# Designing a minibinder for an Immunity protein 30 domain-containing protein

The target is an Immunity protein 30 domain-containing protein from Lachnospiraceae.

Target sequence: MNKKELINQLYNLRKLTNQAECEAFENKLSELSEEISIEDIGEVCKIFDDNTKDEEIMFGVIHMIEKLAGYDYLKCIVTHTPLMIEGKDWALTLNKRILNSKKYYPEYIEVIKSLNEKEKAQIIDLLIAVKNDNISRFGEKVDYLLQRC

Starting binder sequence: MERERALRRFAIIYLDMNAGFGDEDFSPQAFADAVVRVTDREGFQVDRILAYRDRLRDMPPEFLRAVLAELR

Backbone model:
Amino acid sequence: MNKKELINQLYNLRKLTNQAECEAFENKLSELSEEISIEDIGEVCKIFDDNTKDEEIMFGVIHMIEKLAGYDYLKCIVTHTPLMIEGKDWALTLNKRILNSKKYYPEYIEVIKSLNEKEKAQIIDLLIAVKNDNISRFGEKVDYLLQRC
Amino acid sequence: MERERALRRFAIIYLDMNAGFGDEDFSPQAFADAVVRVTDREGFQVDRILAYRDRLRDMPPEFLRAVLAELR
């Protein structure tokens, strides 16, 4: 089964409303993880849904794409996550995990600095939402980043 | 058992929400096991831990210290 078909099947199962859907989702996620690559991240982002009934299983999607760590991963996150519709809270979570990363936070700033004005405005809007969600935890990190962009 | 499952789910979600990308020192399962063991051993009340999470999206500091000490 090709990667596009696996991603579409994961999308159809994303609500995770019963045990059968959860088992199918986990099995297909395991299969996709063997073949996932950077070019797939944009379509994978569509799988995230704020109304999922199983946040633990949905976190498996985050763990899968985070294995692709590096500059290209960070660029995909900052360009695609501001455009997420059904998974807006998941979009915040993906970026919060980078803000919390001692290893990747400096490179994240450099990636955002490299964006065109439209892309930069989109991720800045998302980062303001991250700050407002928890000012004590994220306020300083977001403010520091915004000053450098 | 129902309370233990709720506590384990809380622990895994807490860790995922608060972890830094690429900074993991322990598995989610090990963290959840530690949370359960500390709750039972130290006499922490599950309902109070879960209520603290709901209000602050966090974990009581003394509880977290005990959990991290359990993991070493």
């Amino acid at each position: 089964m090709n990667k596009k078909e696996l991603i579409n099947q994961l999308y159809n199962l994303r609500k995770l409303t019963n045990q059968a859907e959860c088992e199918a989702f986990e099995n297909k996620l395991s299969e996709l993880s063997e073949e996932i690559s950077i070019e797939d991240i944009g379509e994978v982002c569509k799988i995230f849904d704020d109304n999922t009934k199983d946040e633990e299983i949905m976190f498996g999607v985050i763990h899968m794409i985070e294995k692709l760590a590096g500059y290209d991963y960070l660029k995909c996150i900052v360009t695609h996550t501001p455009l997420m519709i059904e998974g807006k809270d998941w979009a915040l979570t993906l970026n919060k995990r980078i803000l919390n990363s001692k290893k990747y936070y400096p490179e994240y700033i450099e990636v955002i600095k490299s964006l065109n004005e439209k892309e930069k405005a989109q991720i800045i809007d998302l980062l303001i939402a991250v700050k407002n969600d928890n000012i004590s935890r994220f306020g300083e990190k977001v403010d520091y980043l915004l000053q450098r962009c | 058992m129902e309370r233990e499952r709720a506590l384990r789910r809380f622990a895994i979600i807490y860790l995922d929400m608060n972890a830094g990308f690429g900074d993991e020192d322990f598995s989610p399962q090990a963290f959840a096991d530690a949370v359960v063991r500390v709750t039972d051993r130290e006499g922490f009340q599950v309902d109070r831990i879960l209520a603290y999470r709901d209000r602050l999206r966090d974990m009581p500091p003394e509880f977290l210290r005990a959990v991290l000490a359990e993991l070493r």

All structures and binding outcomes here are computed predictions rather than experimental measurements.

## L56D

The modeled complex suggests that L56D tightens binding relative to the starting binder, which has no reliable placement on the target. The new aspartate, in the binder's third helix, makes no lasting contact with the target, so the contacts don't explain the gain. This mutant becomes the parent sequence, the best design so far and the one that further mutations are made on and compared with.

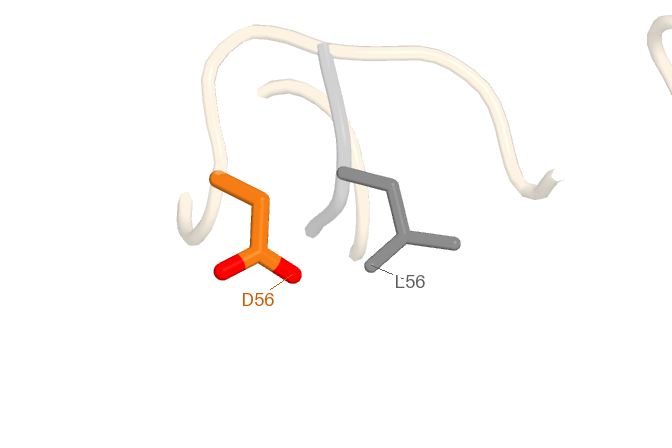
L56D, with the old side chain in gray and the new one in orange; target residues, blue in these close-ups, are too distant to be drawn here. In every panel, a dashed line is a polar contact in that particular model; the text follows the consensus of the predictions, so the two can differ.

## I12R, D16L and M17R

I12R, D16L and M17R together yield a stronger predicted binder. All three lie in the binder's first helix. I12 rested against target E56, and R12 forms a salt bridge with it. R17 gives up methionine's packing on target F59 but stays against target W90 and T93, adding a hydrogen bond to T93 and a salt bridge to target E55. L16 loses aspartate's hydrogen bond to target H63 while keeping its contacts with target F59 and R97.

Two arginines beside two glutamates, and a leucine beside an aromatic ring, are plausible improvements, though their contributions can't be separated. All three mutations carry forward.

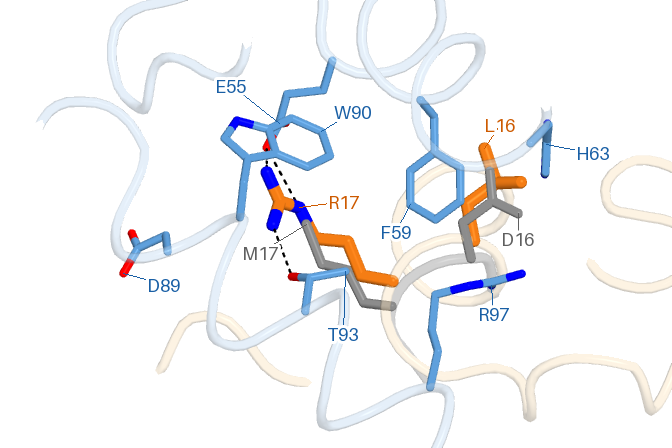
M17R and D16L near target E55, F59, H63, D89, W90, T93 and R97.

## I13L, L16D and R57L

If the binder takes on I13L, L16D and R57L, its engagement with the target will likely be impaired. In the first helix, L13 sits against target E55 and E56 just as isoleucine did, and D16 recovers the hydrogen bond to target H63. The loop mutation R57L removes a salt bridge to target D89, and binder R17 stops packing against target W90 and T93. Some polar contacts appear elsewhere, but apparently they don't compensate. The parent sequence stays.

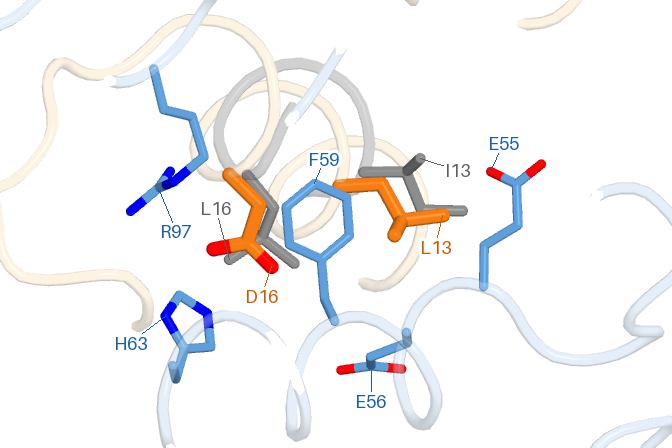
L16D and I13L beside target E55, E56, F59, H63 and R97.

## R12N and D58A

The model suggests that R12N with D58A loosens binding. The shorter, neutral N12 makes a hydrogen bond to target E56 in place of a salt bridge. In a binder loop, D58 had a hydrogen bond to target N134 and a salt bridge to target R137, and alanine can make neither. Either lost charge pair could account for the decline, and both mutations are dropped.

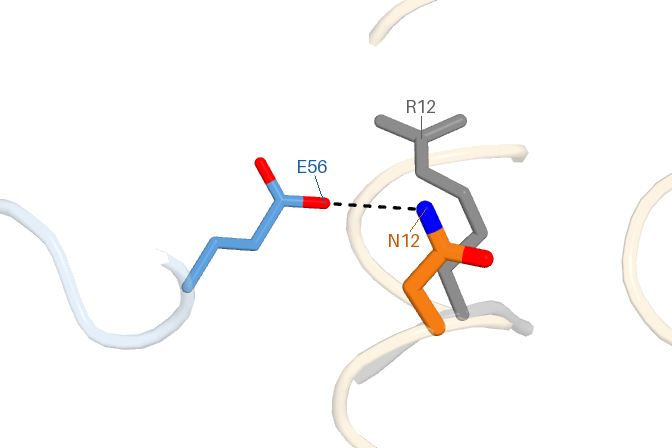
R12N next to target E56.

## R12N, G20E and F21Q

R12N, G20E and F21Q leave the binder much weaker in the prediction, with no dependable position on the target. Binder G20 and F21 belong to the loop after the first helix. G20 only brushed target R97, N100 and S101, but F21 nestled among target E66, A69, Y73, R97, I98 and Y104.

Polar glutamine is probably a poor fit for that partly hydrophobic patch. The mutant also puts a long side chain at position 20 and removes the charge at 12, so no single cause stands out. The parent sequence is kept.

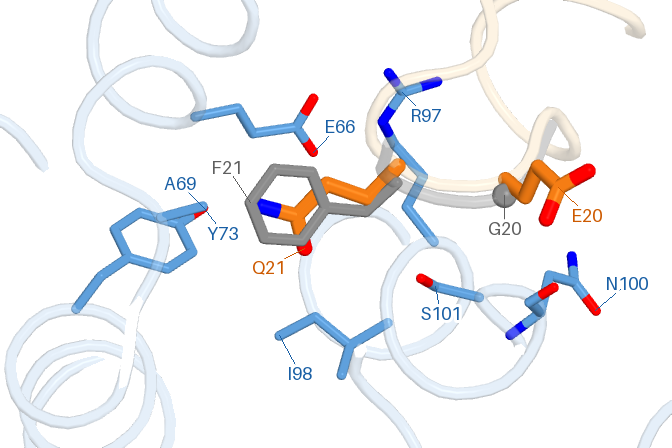
F21Q and G20E with target E66, A69, Y73, R97, I98, N100 and S101.

## D23E, D25P and A66L

With D23E, D25P and A66L, engagement with the target is likely to be enhanced. In the binder's loop, D23 lay against target S101 and hydrogen-bonded to the backbone of target K102. Glutamate, one carbon longer, keeps these contacts, packs against K102 and reaches the backbone of target K103 too.

Neither P25 in the same loop nor L66 in the fourth helix touches the target consistently. The extra reach at 23 may help, as might a loop stiffened by proline. All three join the parent sequence.

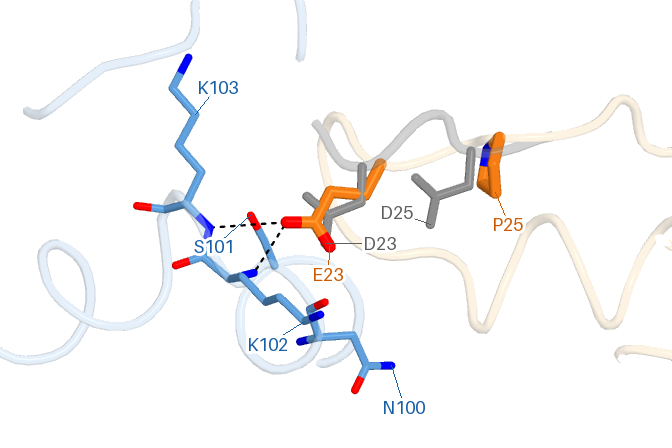
D23E and D25P near target N100, S101, K102 and K103.

## A19L and E24M

The modeled complex indicates that A19L and E24M, both in that loop, loosen binding sharply. A19 only grazed the target, and L19 makes a backbone hydrogen bond to target R97. However, uncharged M24 loses glutamate's salt bridge to the same arginine, and the bridges from binder R9 to target E55 and binder R17 to target D89 also disappear. Target R97 seems to favor an acidic partner, although A19L could share the blame. Neither mutation is kept.

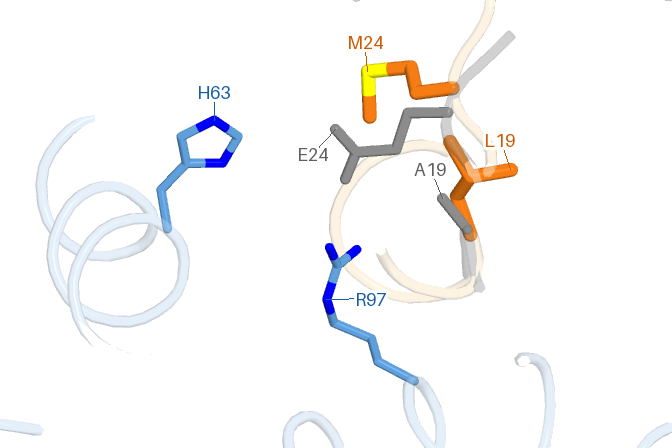
A19L and E24M beside target H63 and R97.

## R17S, E23Y and D58E

R17S, E23Y and D58E make for a far weaker predicted binder. Binder R17 formed salt bridges with target E55 and D89 and packed against target W90 and T93, and serine is too short and lacks the charge to replace it. Y23 loses glutamate's hold on the target's S101–K103 loop. E58 keeps the hydrogen bond to target N134 but not the bridge to target R137, a hint that length matters there as well as charge. With three sites disturbed at once, the parent sequence stays.

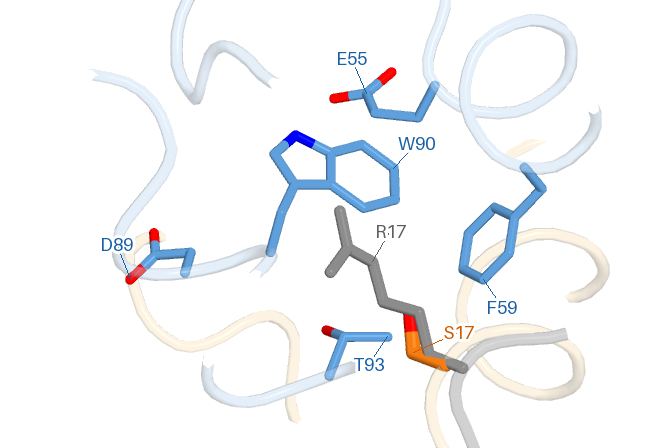
R17S with target E55, F59, D89, W90 and T93.

## I13K and G20Q

If the binder acquires I13K and G20Q, its engagement will likely be severely impaired, and the model no longer settles on a placement. Binder I13 packed against target E55. Lysine might seem a natural partner for that glutamate, but this mutant offers no support for the idea. Both mutants with a long side chain at position 20 have lost their placement, which suggests limited room near target R97, N100 and S101, though neither tests it alone. Both mutations are discarded.

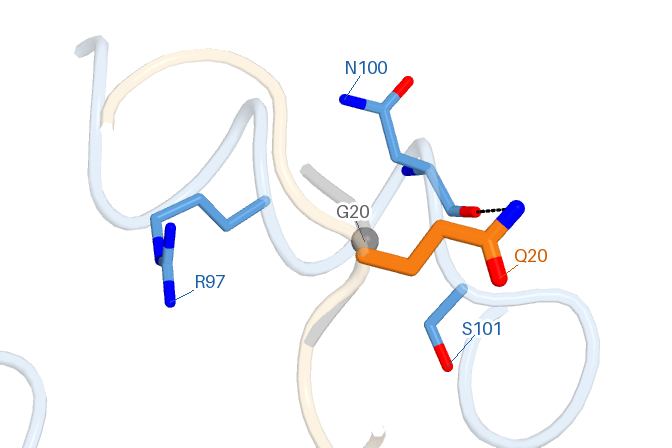
G20Q beside target R97, N100 and S101.

## M1D and F21P

The model suggests that M1D with F21P tightens binding. Binder residue 1 makes no stable target contact in either form. P21 keeps phenylalanine's packing against target E66, R97, I98 and Y104, but loses target A69 and Y73 and the backbone hydrogen bonds to target R97 and S101.

Its neighbors pick up new hydrogen bonds: binder G20 to target R97 through the backbone, binder E23 to target S101, and binder E24 to target H63. Proline may shape the loop favorably while still offering a nonpolar surface, though a role for M1D can't be excluded. Both carry forward.

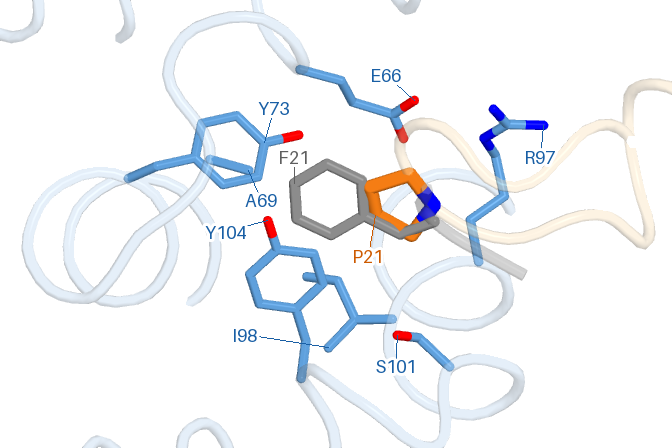
F21P among target E66, A69, Y73, R97, I98, S101 and Y104.

## P21D and D58Q

P21D and D58Q leave the binder a great deal weaker, according to the prediction. D21 gives up proline's packing and puts a negative charge near target E66, where repulsion is expected. The neighboring hydrogen bonds from binder G20 and E23 vanish as well. Q58 hydrogen-bonds to target D133 but abandons target N134 and R137. Both mutations plausibly hurt, and the parent sequence is unchanged.

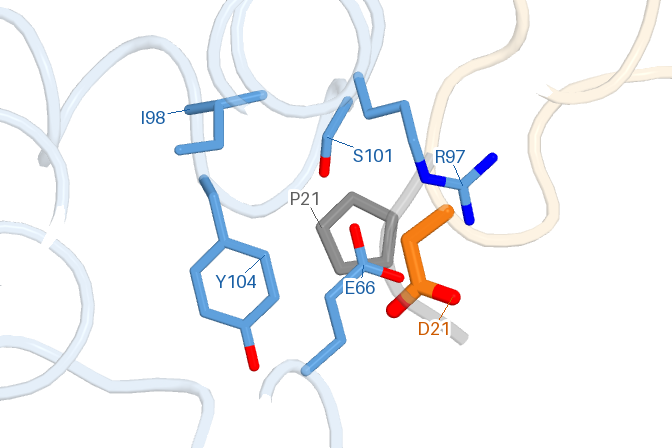
P21D with target E66, R97, I98, S101 and Y104.

## G20A

If the binder takes on G20A, its engagement with the target will likely be roughly preserved. Alanine packs against target N100 and S101, but glycine's backbone hydrogen bond to target R97 goes, as does binder E23's hold on S101. The gains and losses appear to cancel. A methyl group seems to fit here, but with no clear advantage, the parent sequence retains glycine.

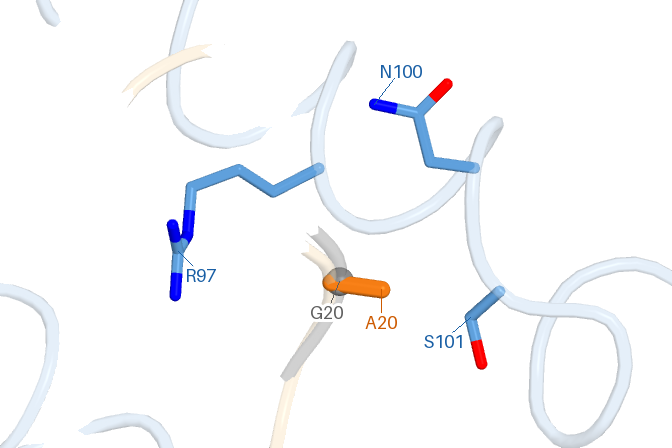
G20A next to target R97, N100 and S101.

## Y14W and E23Y

The modeled complex suggests that Y14W and E23Y loosen binding considerably. In the first helix, binder Y14 hydrogen-bonded to target R137, while tryptophan, which has no hydroxyl, makes only a glancing contact. Y23 loses the hydrogen bond and packing at target S101 and merely skims target N100. Each bulkier side chain costs a specific polar contact, which may explain the drop. Neither is kept.

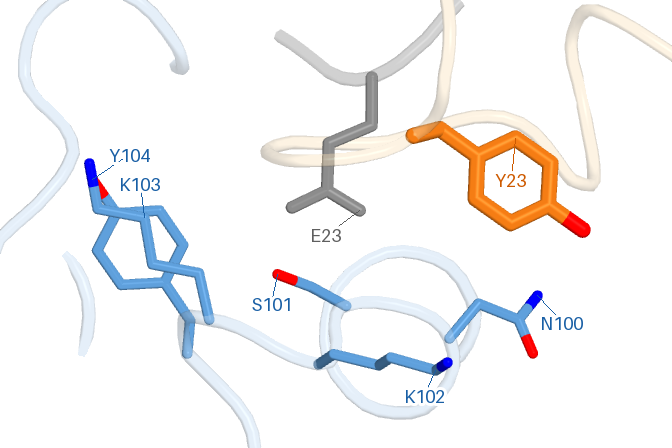
E23Y near target N100, S101, K102, K103 and Y104.

## L15Y, A30E and R72Q

L15Y, A30E and R72Q produce a binder predicted to be stronger. They sit in the binder's first helix, second helix and C-terminal tail, respectively. None makes a persistent target contact before or after mutation, so the contacts offer no explanation. All three enter the parent sequence.

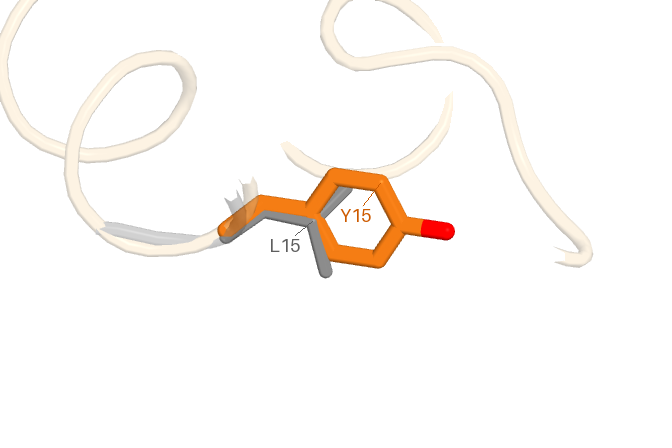
L15Y, with no target residue near enough to be drawn.

## P28N

With P28N, engagement with the target will likely be impaired. This proline in the binder's second helix was only just touching target E56, and asparagine forms a hydrogen bond with it. Binder N18 and A19 gain contacts too, but binder R57 loses its salt bridges to target D89 and D133. A local gain apparently fails to pay for losses elsewhere in the interface, and proline stays.

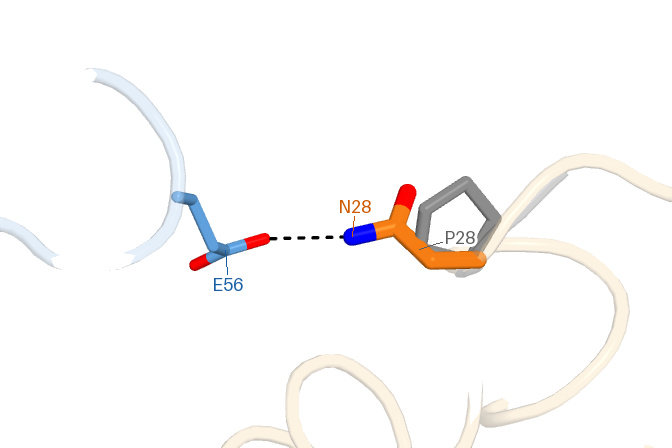
P28N beside target E56.

## L16D, A19Y and D58Q

The model suggests that L16D, A19Y and D58Q loosen binding greatly. D16 again hydrogen-bonds to target H63, and Y19 adds a backbone hydrogen bond to target R97. Q58, however, loses the salt bridge to target R137 and keeps only a faint contact with target N134. The binder also shifts on the target, and binder R12 parts from target E56. The blame can't be divided, but every mutant that replaces D58 has fared worse. The parent sequence stands.

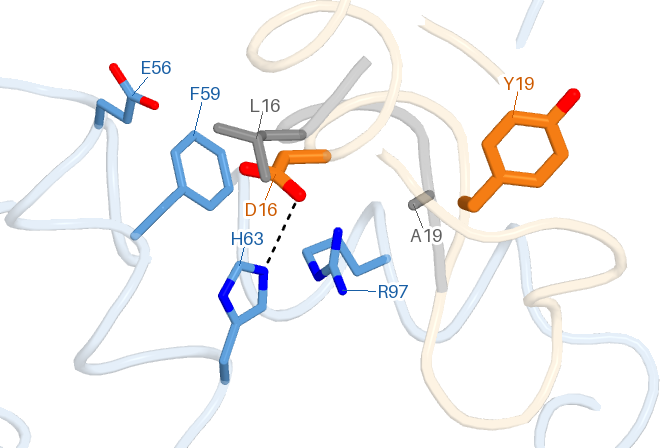
L16D and A19Y with target E56, F59, H63 and R97.

## The best design

The best design is the parent sequence reached with L15Y, A30E and R72Q. It also carries M1D, I12R, D16L, M17R, F21P, D23E, D25P, L56D and A66L. It is predicted to bind far better than the starting binder, with a confidently modeled interface.

Final binder sequence: DERERALRRFARIYYLRNAGPGEEPFSPQEFADAVVRVTDREGFQVDRILAYRDRDRDMPPEFLRLVLAELQ

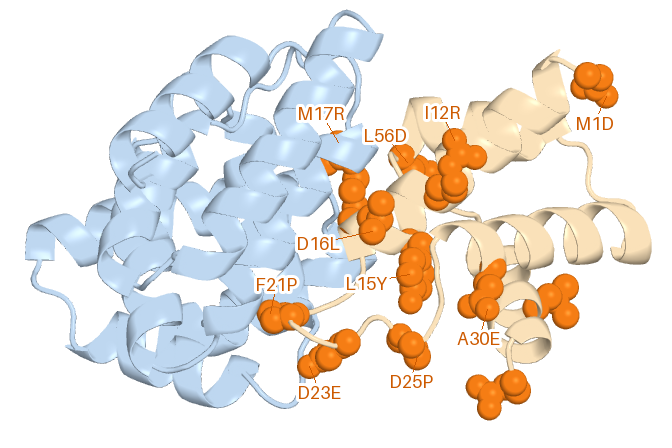
The whole final complex, with the target in pale blue, the binder in pale orange and side chains that differ from the start as orange spheres.

## What this target wants from a binder

The predictions favor a first helix that meets the target's acidic residues with positive charge: binder R12 for target E56, and binder R17 for target E55 and D89. Between them, nonpolar I13 and L16 cover target E55, E56 and F59, while binder Y14 and N18 hydrogen-bond to target R137.

In the following loop, they favor glycine or alanine at binder position 20 and a nonpolar residue at 21, with proline in the best design, against target E66, R97, I98 and Y104. Glutamates suit binder position 23, facing target S101, and position 24, facing target H63 and R97. Further along, the favored arrangement pairs binder R57 with target D89 and D133, and binder D58 with target N134 and R137.

The models argue against long side chains at binder position 20, polar or acidic ones at 21, tyrosine at 23, aspartate at 16, asparagine at 28, and removing the charges at 12, 17, 24, 57 or 58. Most of these preferences are inferred from combined mutations, so the overall pattern is firmer than any single assignment. Repeatedly, mutants that gain a hydrogen bond while losing a salt bridge are predicted to bind less well.